User: What chemical problem does this site on 7-cyano-7-deazaguanine synthase from Neisseria meningitidis pose for a 69-residue minibinder?

Target: MSNQKALVIFSGGQDSTTCLIQAIQTYGRENVQAITFQYGQRHAVELERARWIAQDLGVKQTVLDLSLMRQITHNALMDDTAAIETAENGVPNTFVDGRNALFLLYAAIYAKGQGIRHIIAGVCETDFSGYPDCRDVFVKSMNVTLNLAMDYDFQIHTPLMYLTKAQTWALADEMGALDYIREQTHTCYNGIVGGCRECPSCILRERGLAEYLESKKAV

Starting binder: GHHHETAAARRRRRAIMKLINALIELAADLIIAYRKAGPSEENKRIIRELQRLIRFLMDLWQEVKDAGQ

Predicted structure:
Amino acid sequence: MSNQKALVIFSGGQDSTTCLIQAIQTYGRENVQAITFQYGQRHAVELERARWIAQDLGVKQTVLDLSLMRQITHNALMDDTAAIETAENGVPNTFVDGRNALFLLYAAIYAKGQGIRHIIAGVCETDFSGYPDCRDVFVKSMNVTLNLAMDYDFQIHTPLMYLTKAQTWALADEMGALDYIREQTHTCYNGIVGGCRECPSCILRERGLAEYLESKKAV
Amino acid sequence: GHHHETAAARRRRRAIMKLINALIELAADLIIAYRKAGPSEENKRIIRELQRLIRFLMDLWQEVKDAGQ
């Protein structure tokens, strides 16, 4: 009956929450775990939302503290006087290129220790930001690398990889989760749950939602 | 210390932030257009440059916002 377990890389944002809900429906709640990485997110509320959503959905969550990454960030490596700062409502100065490689490695380590072979990441190549570590070829390369390095048959899934933002909202609606994801997830640069409708992240999110809702009216 | 931002300076700063957002949306529209034009290597390269522009504009938006704090 239940023969498959899944680990979702979960941040509490729109995409990862969509993936978590889909995983629950696919694998059964009792067979899904979430892993969340703490690394100096822009706002403390981001991690709080990830914790709240996992608890609300009844999913076991492991939070892994990667804040030591600041010791080798761009500012720390190029300026010995750089101070690592995290404020509850502040934004860290440096973002680490290739962060998803790190997340996939730690997720794989955790997953193998739990007897989990399925890892789910909410990255997409269609994103307008287009980070290199969100591309399909990158994730597939990491899957091969991890399987070789750890002698384990991981299957890394990226269900949103080729969906537009409007299609991602359509998936959420199909799952009965449209309002939940609109109201509970955090992608906002200003730290506002559900979005501020002012920052670039919220504007692009709302653009995709509006496109989806308009396409529903045309049916 | 920092001086308080005047009401006029705040309005100008927020107008600039809105213009940056409009540029981000224009770049997104261009990405959509190039995706519809087909999967040629030239189109893929142009899309990557537009994505890089969007990342720059998002960072710039944040810098402009932070300058008023």

Reply: The site mixes hydrophobic side chains, charges and exposed loop backbone, so a binder must cover greasy surface without stranding polar groups. It includes target loops around F128 and Y189, and a helix bearing P200, I203, L204 and R207. The binder faces it with two helices. All structures and binding effects here are computed, not measured.

User: Each trial mutates the reference, the best binder so far. What does T6->S/A28->V/A33->E do?

Reply: A28, on the binder's first helix, rests against target F128; T6 and A33 make no lasting contact. Computed binding is essentially unchanged. V28 reaches both F128 and target R207, suggesting room for a slightly larger side chain.

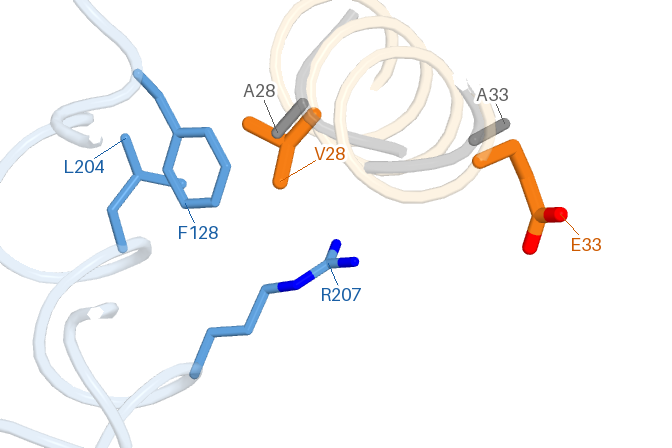
A28->V/A33->E near target F128, L204 and R207, with old side chains gray, new ones orange and target residues blue. These views use one predicted model apiece and draw its polar contacts as dashes; a bond that most other predictions lack is treated as absent in the text.

User: And I31->W/Q51->Y?

Reply: Both touch target F128. Q51, on the second helix, also contacts target S129 and G130 and hydrogen-bonds to the D127 backbone. The predicted loss is large. No reliable pose emerges; two bulky rings may crowd this loop, but neither is tested alone.

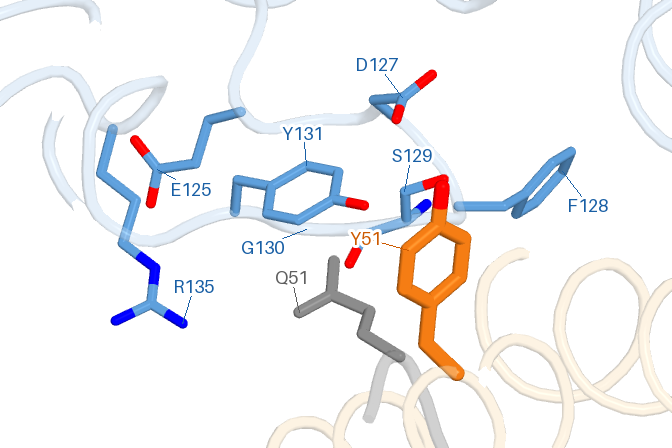
Q51->Y laid onto the reference's pose, near target D127, F128 and S129.

User: What about N21->M/A28->T?

Reply: N21 hydrogen-bonds to the target's E198 backbone and touches I203, while A28 meets F128. Predicted binding holds level. M21 lies against target C199, P200 and I203, and T28 adds R207, though binder I24 loses target L204. New packing may offset the missing hydrogen bond.

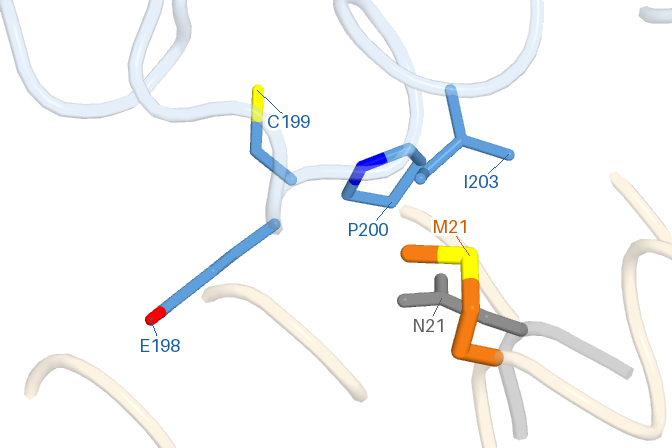
N21->M beside target E198, C199, P200 and I203.

User: How does R52->G/Q62->M fare?

Reply: On the second helix, R52 has no stable partner and Q62 grazes target R42 and Y189. The pair is predicted to improve binding and becomes the reference. M62 settles against both residues while G52 stays uninvolved, so methionine's flexible, nonpolar chain is the likelier cause.

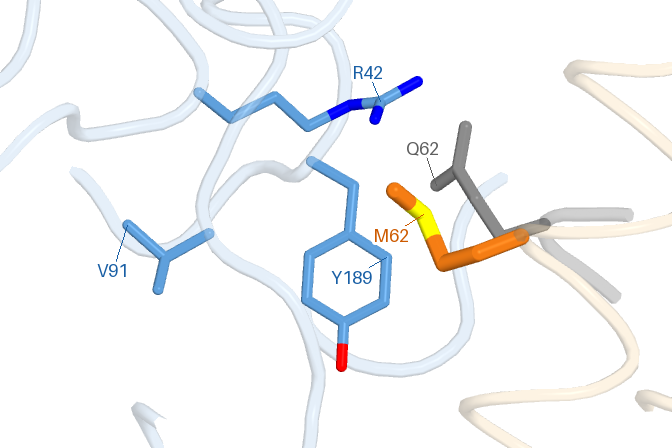
Q62->M beside target R42 and Y189.

User: And A22->R/I32->T?

Reply: On the first helix, A22 is out of contact and I32 leans on target F128. Computed binding goes up, and both mutations are kept. R22 finds no partner and T32 only brushes target F128 and R207, so the contacts don't explain the gain.

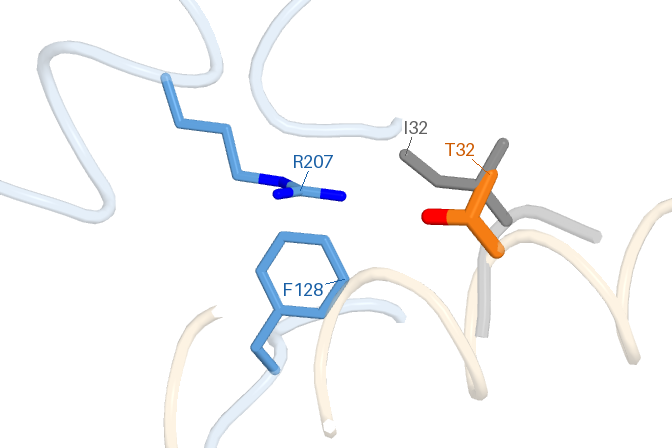
I32->T near target F128 and R207.

User: What happens with E25->L/E63->A?

Reply: E25 lies against target I203; E63 has no steady contact. Predicted binding stays about the same, so neither is kept. L25 still meets I203, which suggests that this contact needs no charge.

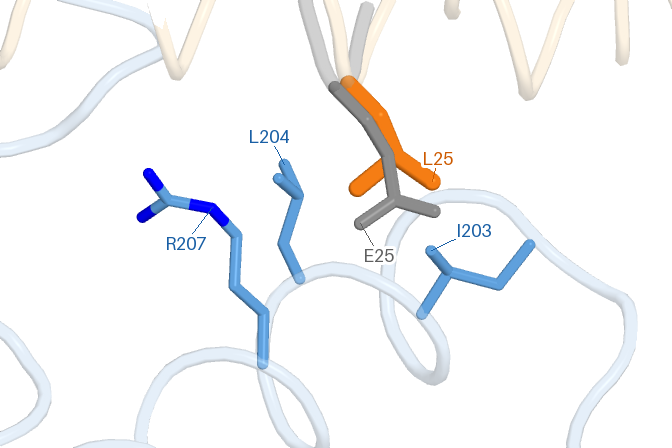
E25->L near target I203, L204 and R207.

User: And A28->G/D29->P/I31->A?

Reply: A28 and I31 contact target F128, and D29 forms a salt bridge with target R207. The trio is predicted to destabilize the complex greatly. Those contacts fade or vanish, and binder R35 loses its hydrogen bond to target T126. Smaller side chains probably uncover F128, and glycine and proline may also disrupt the helix.

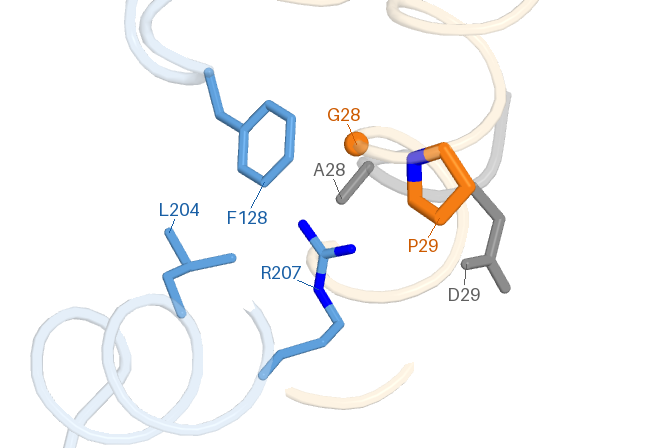
A28->G/D29->P beside target F128, L204 and R207.

User: What about I54->V/M58->W?

Reply: On the second helix, I54 touches target F128, and M58 touches target Y189 and P200. There is no clear predicted change. V54 retains F128, while W58 keeps P200 and trades Y189 for target S201 and L204, apparently an even exchange.

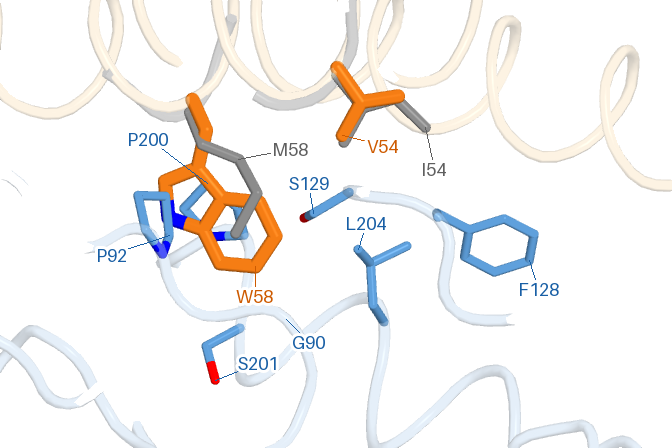
I54->V/M58->W near target F128, P200, S201 and L204.

User: And M17->V/R35->D?

Reply: M17 skims target E198; R35 rests on target T126 and hydrogen-bonds to its backbone. Computed binding goes down. Neither replacement holds a contact, binder R14 loses its salt bridge to E198, and contacts around target S129 shift. Aspartate, short and unable to donate that hydrogen bond, plausibly contributes.

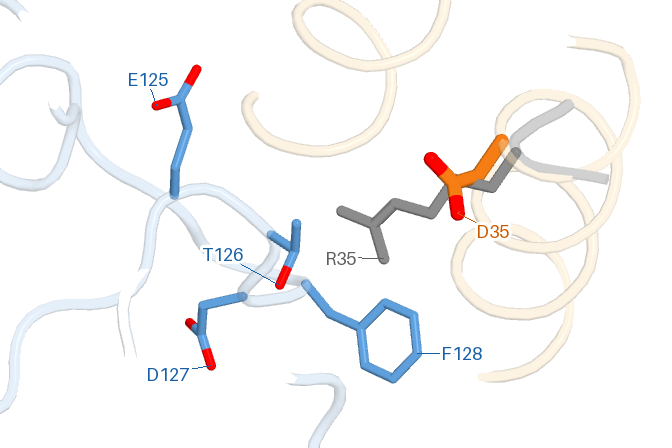
R35->D beside target E125, T126, D127 and F128.

User: How about N21->G/E25->Y?

Reply: Both contact target I203, and N21 also bonds to the target's E198 backbone. The prediction is about even. G21 hardly reaches I203, but Y25 covers it and target R207, perhaps compensating.

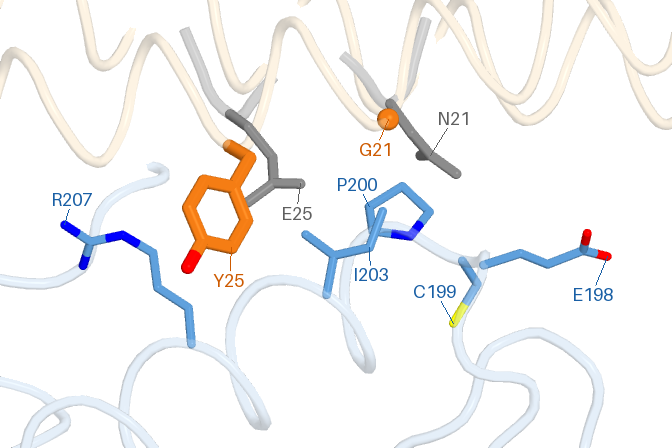
N21->G/E25->Y near target E198, I203 and R207.

User: And D29->Y/R55->E?

Reply: D29 pairs with target R207. R55 hydrogen-bonds to the target backbone at S129 and G130 and touches Y131, though near the like-charged R135. Computed binding falls sharply. Y29 only grazes R207, E55 keeps just Y131, and binder R14 loses its salt bridge. Losing polar anchors on both helices probably explains it.

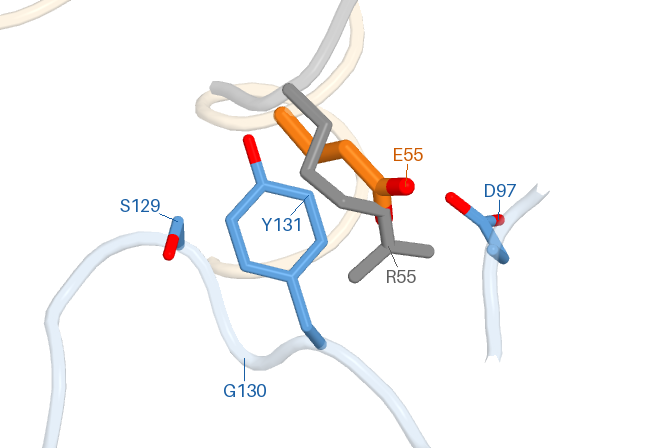
R55->E beside target S129, G130 and Y131.

User: What does Q51->R/A67->Y do?

Reply: Here Q51 bonds to the target backbone at E125 and D127 and fits against F128, S129 and G130; A67 has no partner. The pair is predicted to impair binding severely. R51 keeps the hydrogen bonds but trades F128 and G130 for target T126, binder R48 leaves target R135, and Y67 stays free. Glutamine's fit may matter beyond its hydrogen bonds.

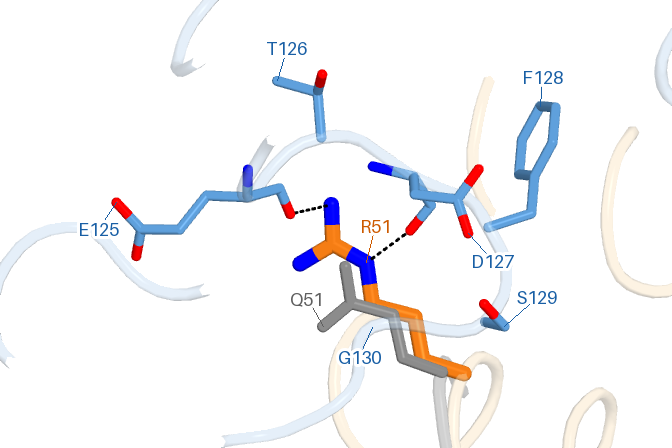
Q51->R beside the target loop from E125 to G130.

User: And D59->L/W61->Y?

Reply: On the second helix, D59 touches target T94, and W61 spans target Y189, E198, C199 and P200. The result is a predicted loss. L59 holds no contact and the smaller Y61 misses E198, so either could be responsible.

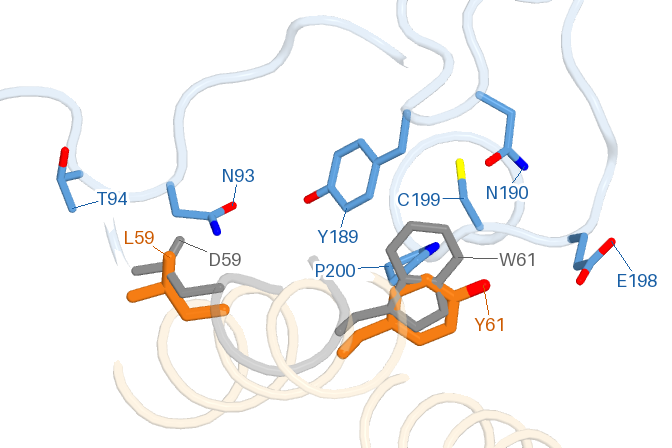
D59->L/W61->Y near target T94, Y189, E198 and P200.

User: What about I54->L/D59->Q/W61->Y?

Reply: I54 meets target F128, D59 meets T94, and W61 covers that same patch. These mutations are predicted to destabilize the complex. L54 retains F128, Q59 brushes target P92, and Y61 again misses E198. New contacts from binder A28 and M58 apparently cannot compensate.

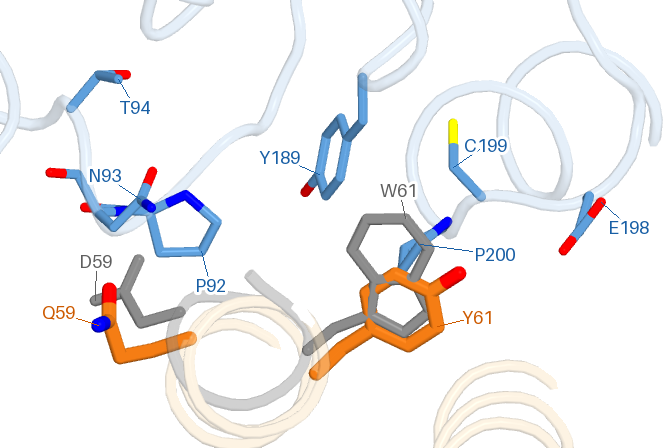
D59->Q/W61->Y near target P92, T94, Y189 and E198.

User: And N21->Y/I24->K?

Reply: N21 engages target E198 and I203, while I24 sits on target P200 and L204. There is a large predicted loss, with no dependable pose to inspect. Lysine's charge on a hydrophobic patch is a plausible cause, as is tyrosine's bulk.

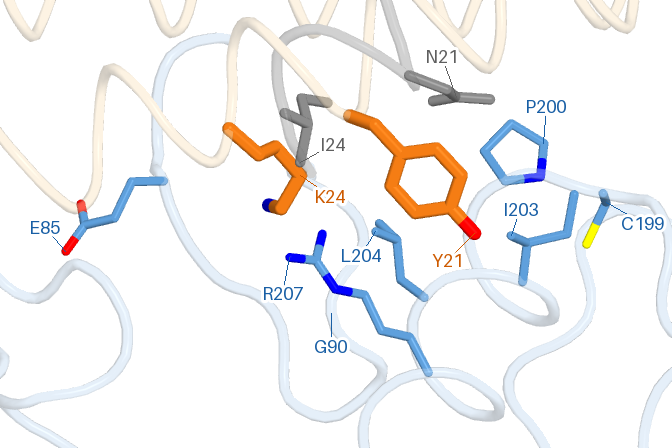
N21->Y/I24->K with target P200, I203 and L204.

User: How does R35->K/W61->Y fare?

Reply: R35 touches and hydrogen-bonds to target T126; W61 covers the patch around target Y189. Computed binding drops. K35 keeps the bond without the packing, and Y61 lacks E198. All three trials containing W61->Y lose ground, which implicates it without isolating it.

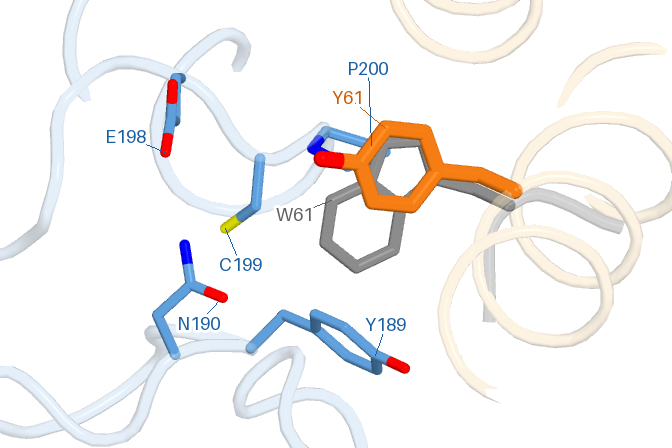
W61->Y beside target Y189, E198, C199 and P200.

User: And T32->D/K65->H?

Reply: T32 lightly touches target F128 and R207, as K65 does target R42 and N190. The pair is predicted to stabilize the complex and becomes the reference. D32 contacts F128 and forms a salt bridge with R207, while H65 hydrogen-bonds to N190. Together these seem to outweigh any repulsion between D32 and nearby target E211.

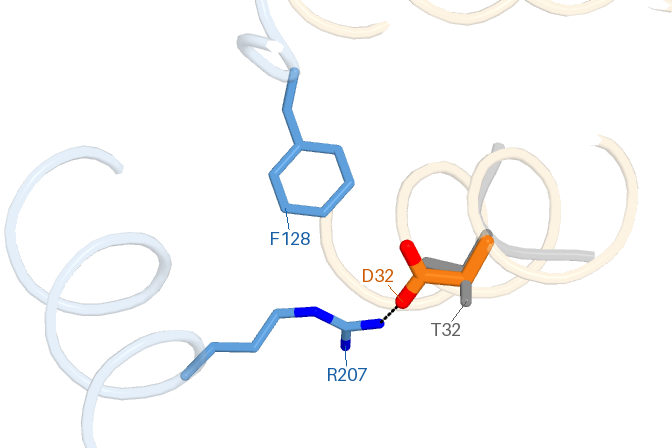
T32->D beside target F128 and R207.

User: What about M17->E/E25->L/D59->A?

Reply: M17 and D59 graze target E198 and T94 respectively, and E25 lies on target I203. This gives a predicted gain, and all three are kept. E17 has no steady contact, L25 spans target I203 and R207, A59 meets target P92, and binder H65 and D66 settle against target Y189. Broader packing may explain it, though E25->L belonged to a neutral pair earlier and cannot take the credit alone.

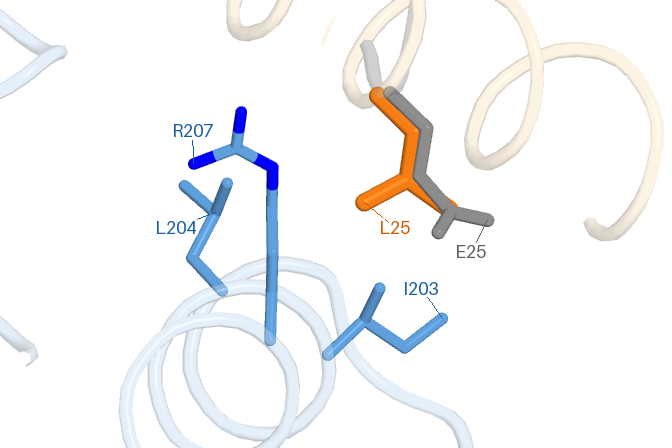
E25->L against target I203, L204 and R207.

User: Which design is best overall?

Reply: That one, with a large predicted gain over the start. It carries M17->E/A22->R/E25->L/I32->D/R52->G/D59->A/Q62->M/K65->H.

Final binder: GHHHETAAARRRRRAIEKLINRLILLAADLIDAYRKAGPSEENKRIIRELQGLIRFLMALWMEVHDAGQ

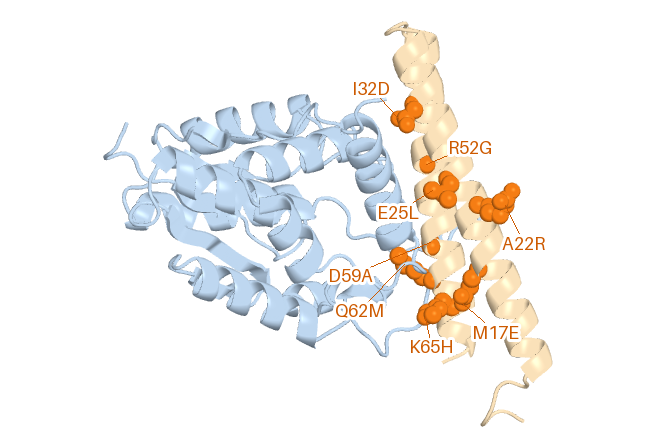
The final complex, with the target pale blue, the binder pale orange and side chains that differ from the start as orange spheres.

User: So what does this target want from a binder?

Reply: Mutations came in groups, so individual roles are inferred. The predictions favor modest nonpolar side chains around target F128, supplied by binder A28, I31 and I54, with Q51, R35 and R55 hydrogen-bonding to that loop's backbone. Along the target helix, they favor hydrophobic binder I24 and L25, plus acidic D29 and D32 facing target R207. Around target Y189, they favor the binder's broad W61 ring, nonpolar M62, and H65 bonding to target N190.

Binder positions 21, 25, 28, 54 and 58 tolerate some variation. The predictions argue against glycine and proline together in the middle of the first helix, bulky replacements at 31 and 51, a positive charge at 24, acids at 35 and 55, and tyrosine at 61.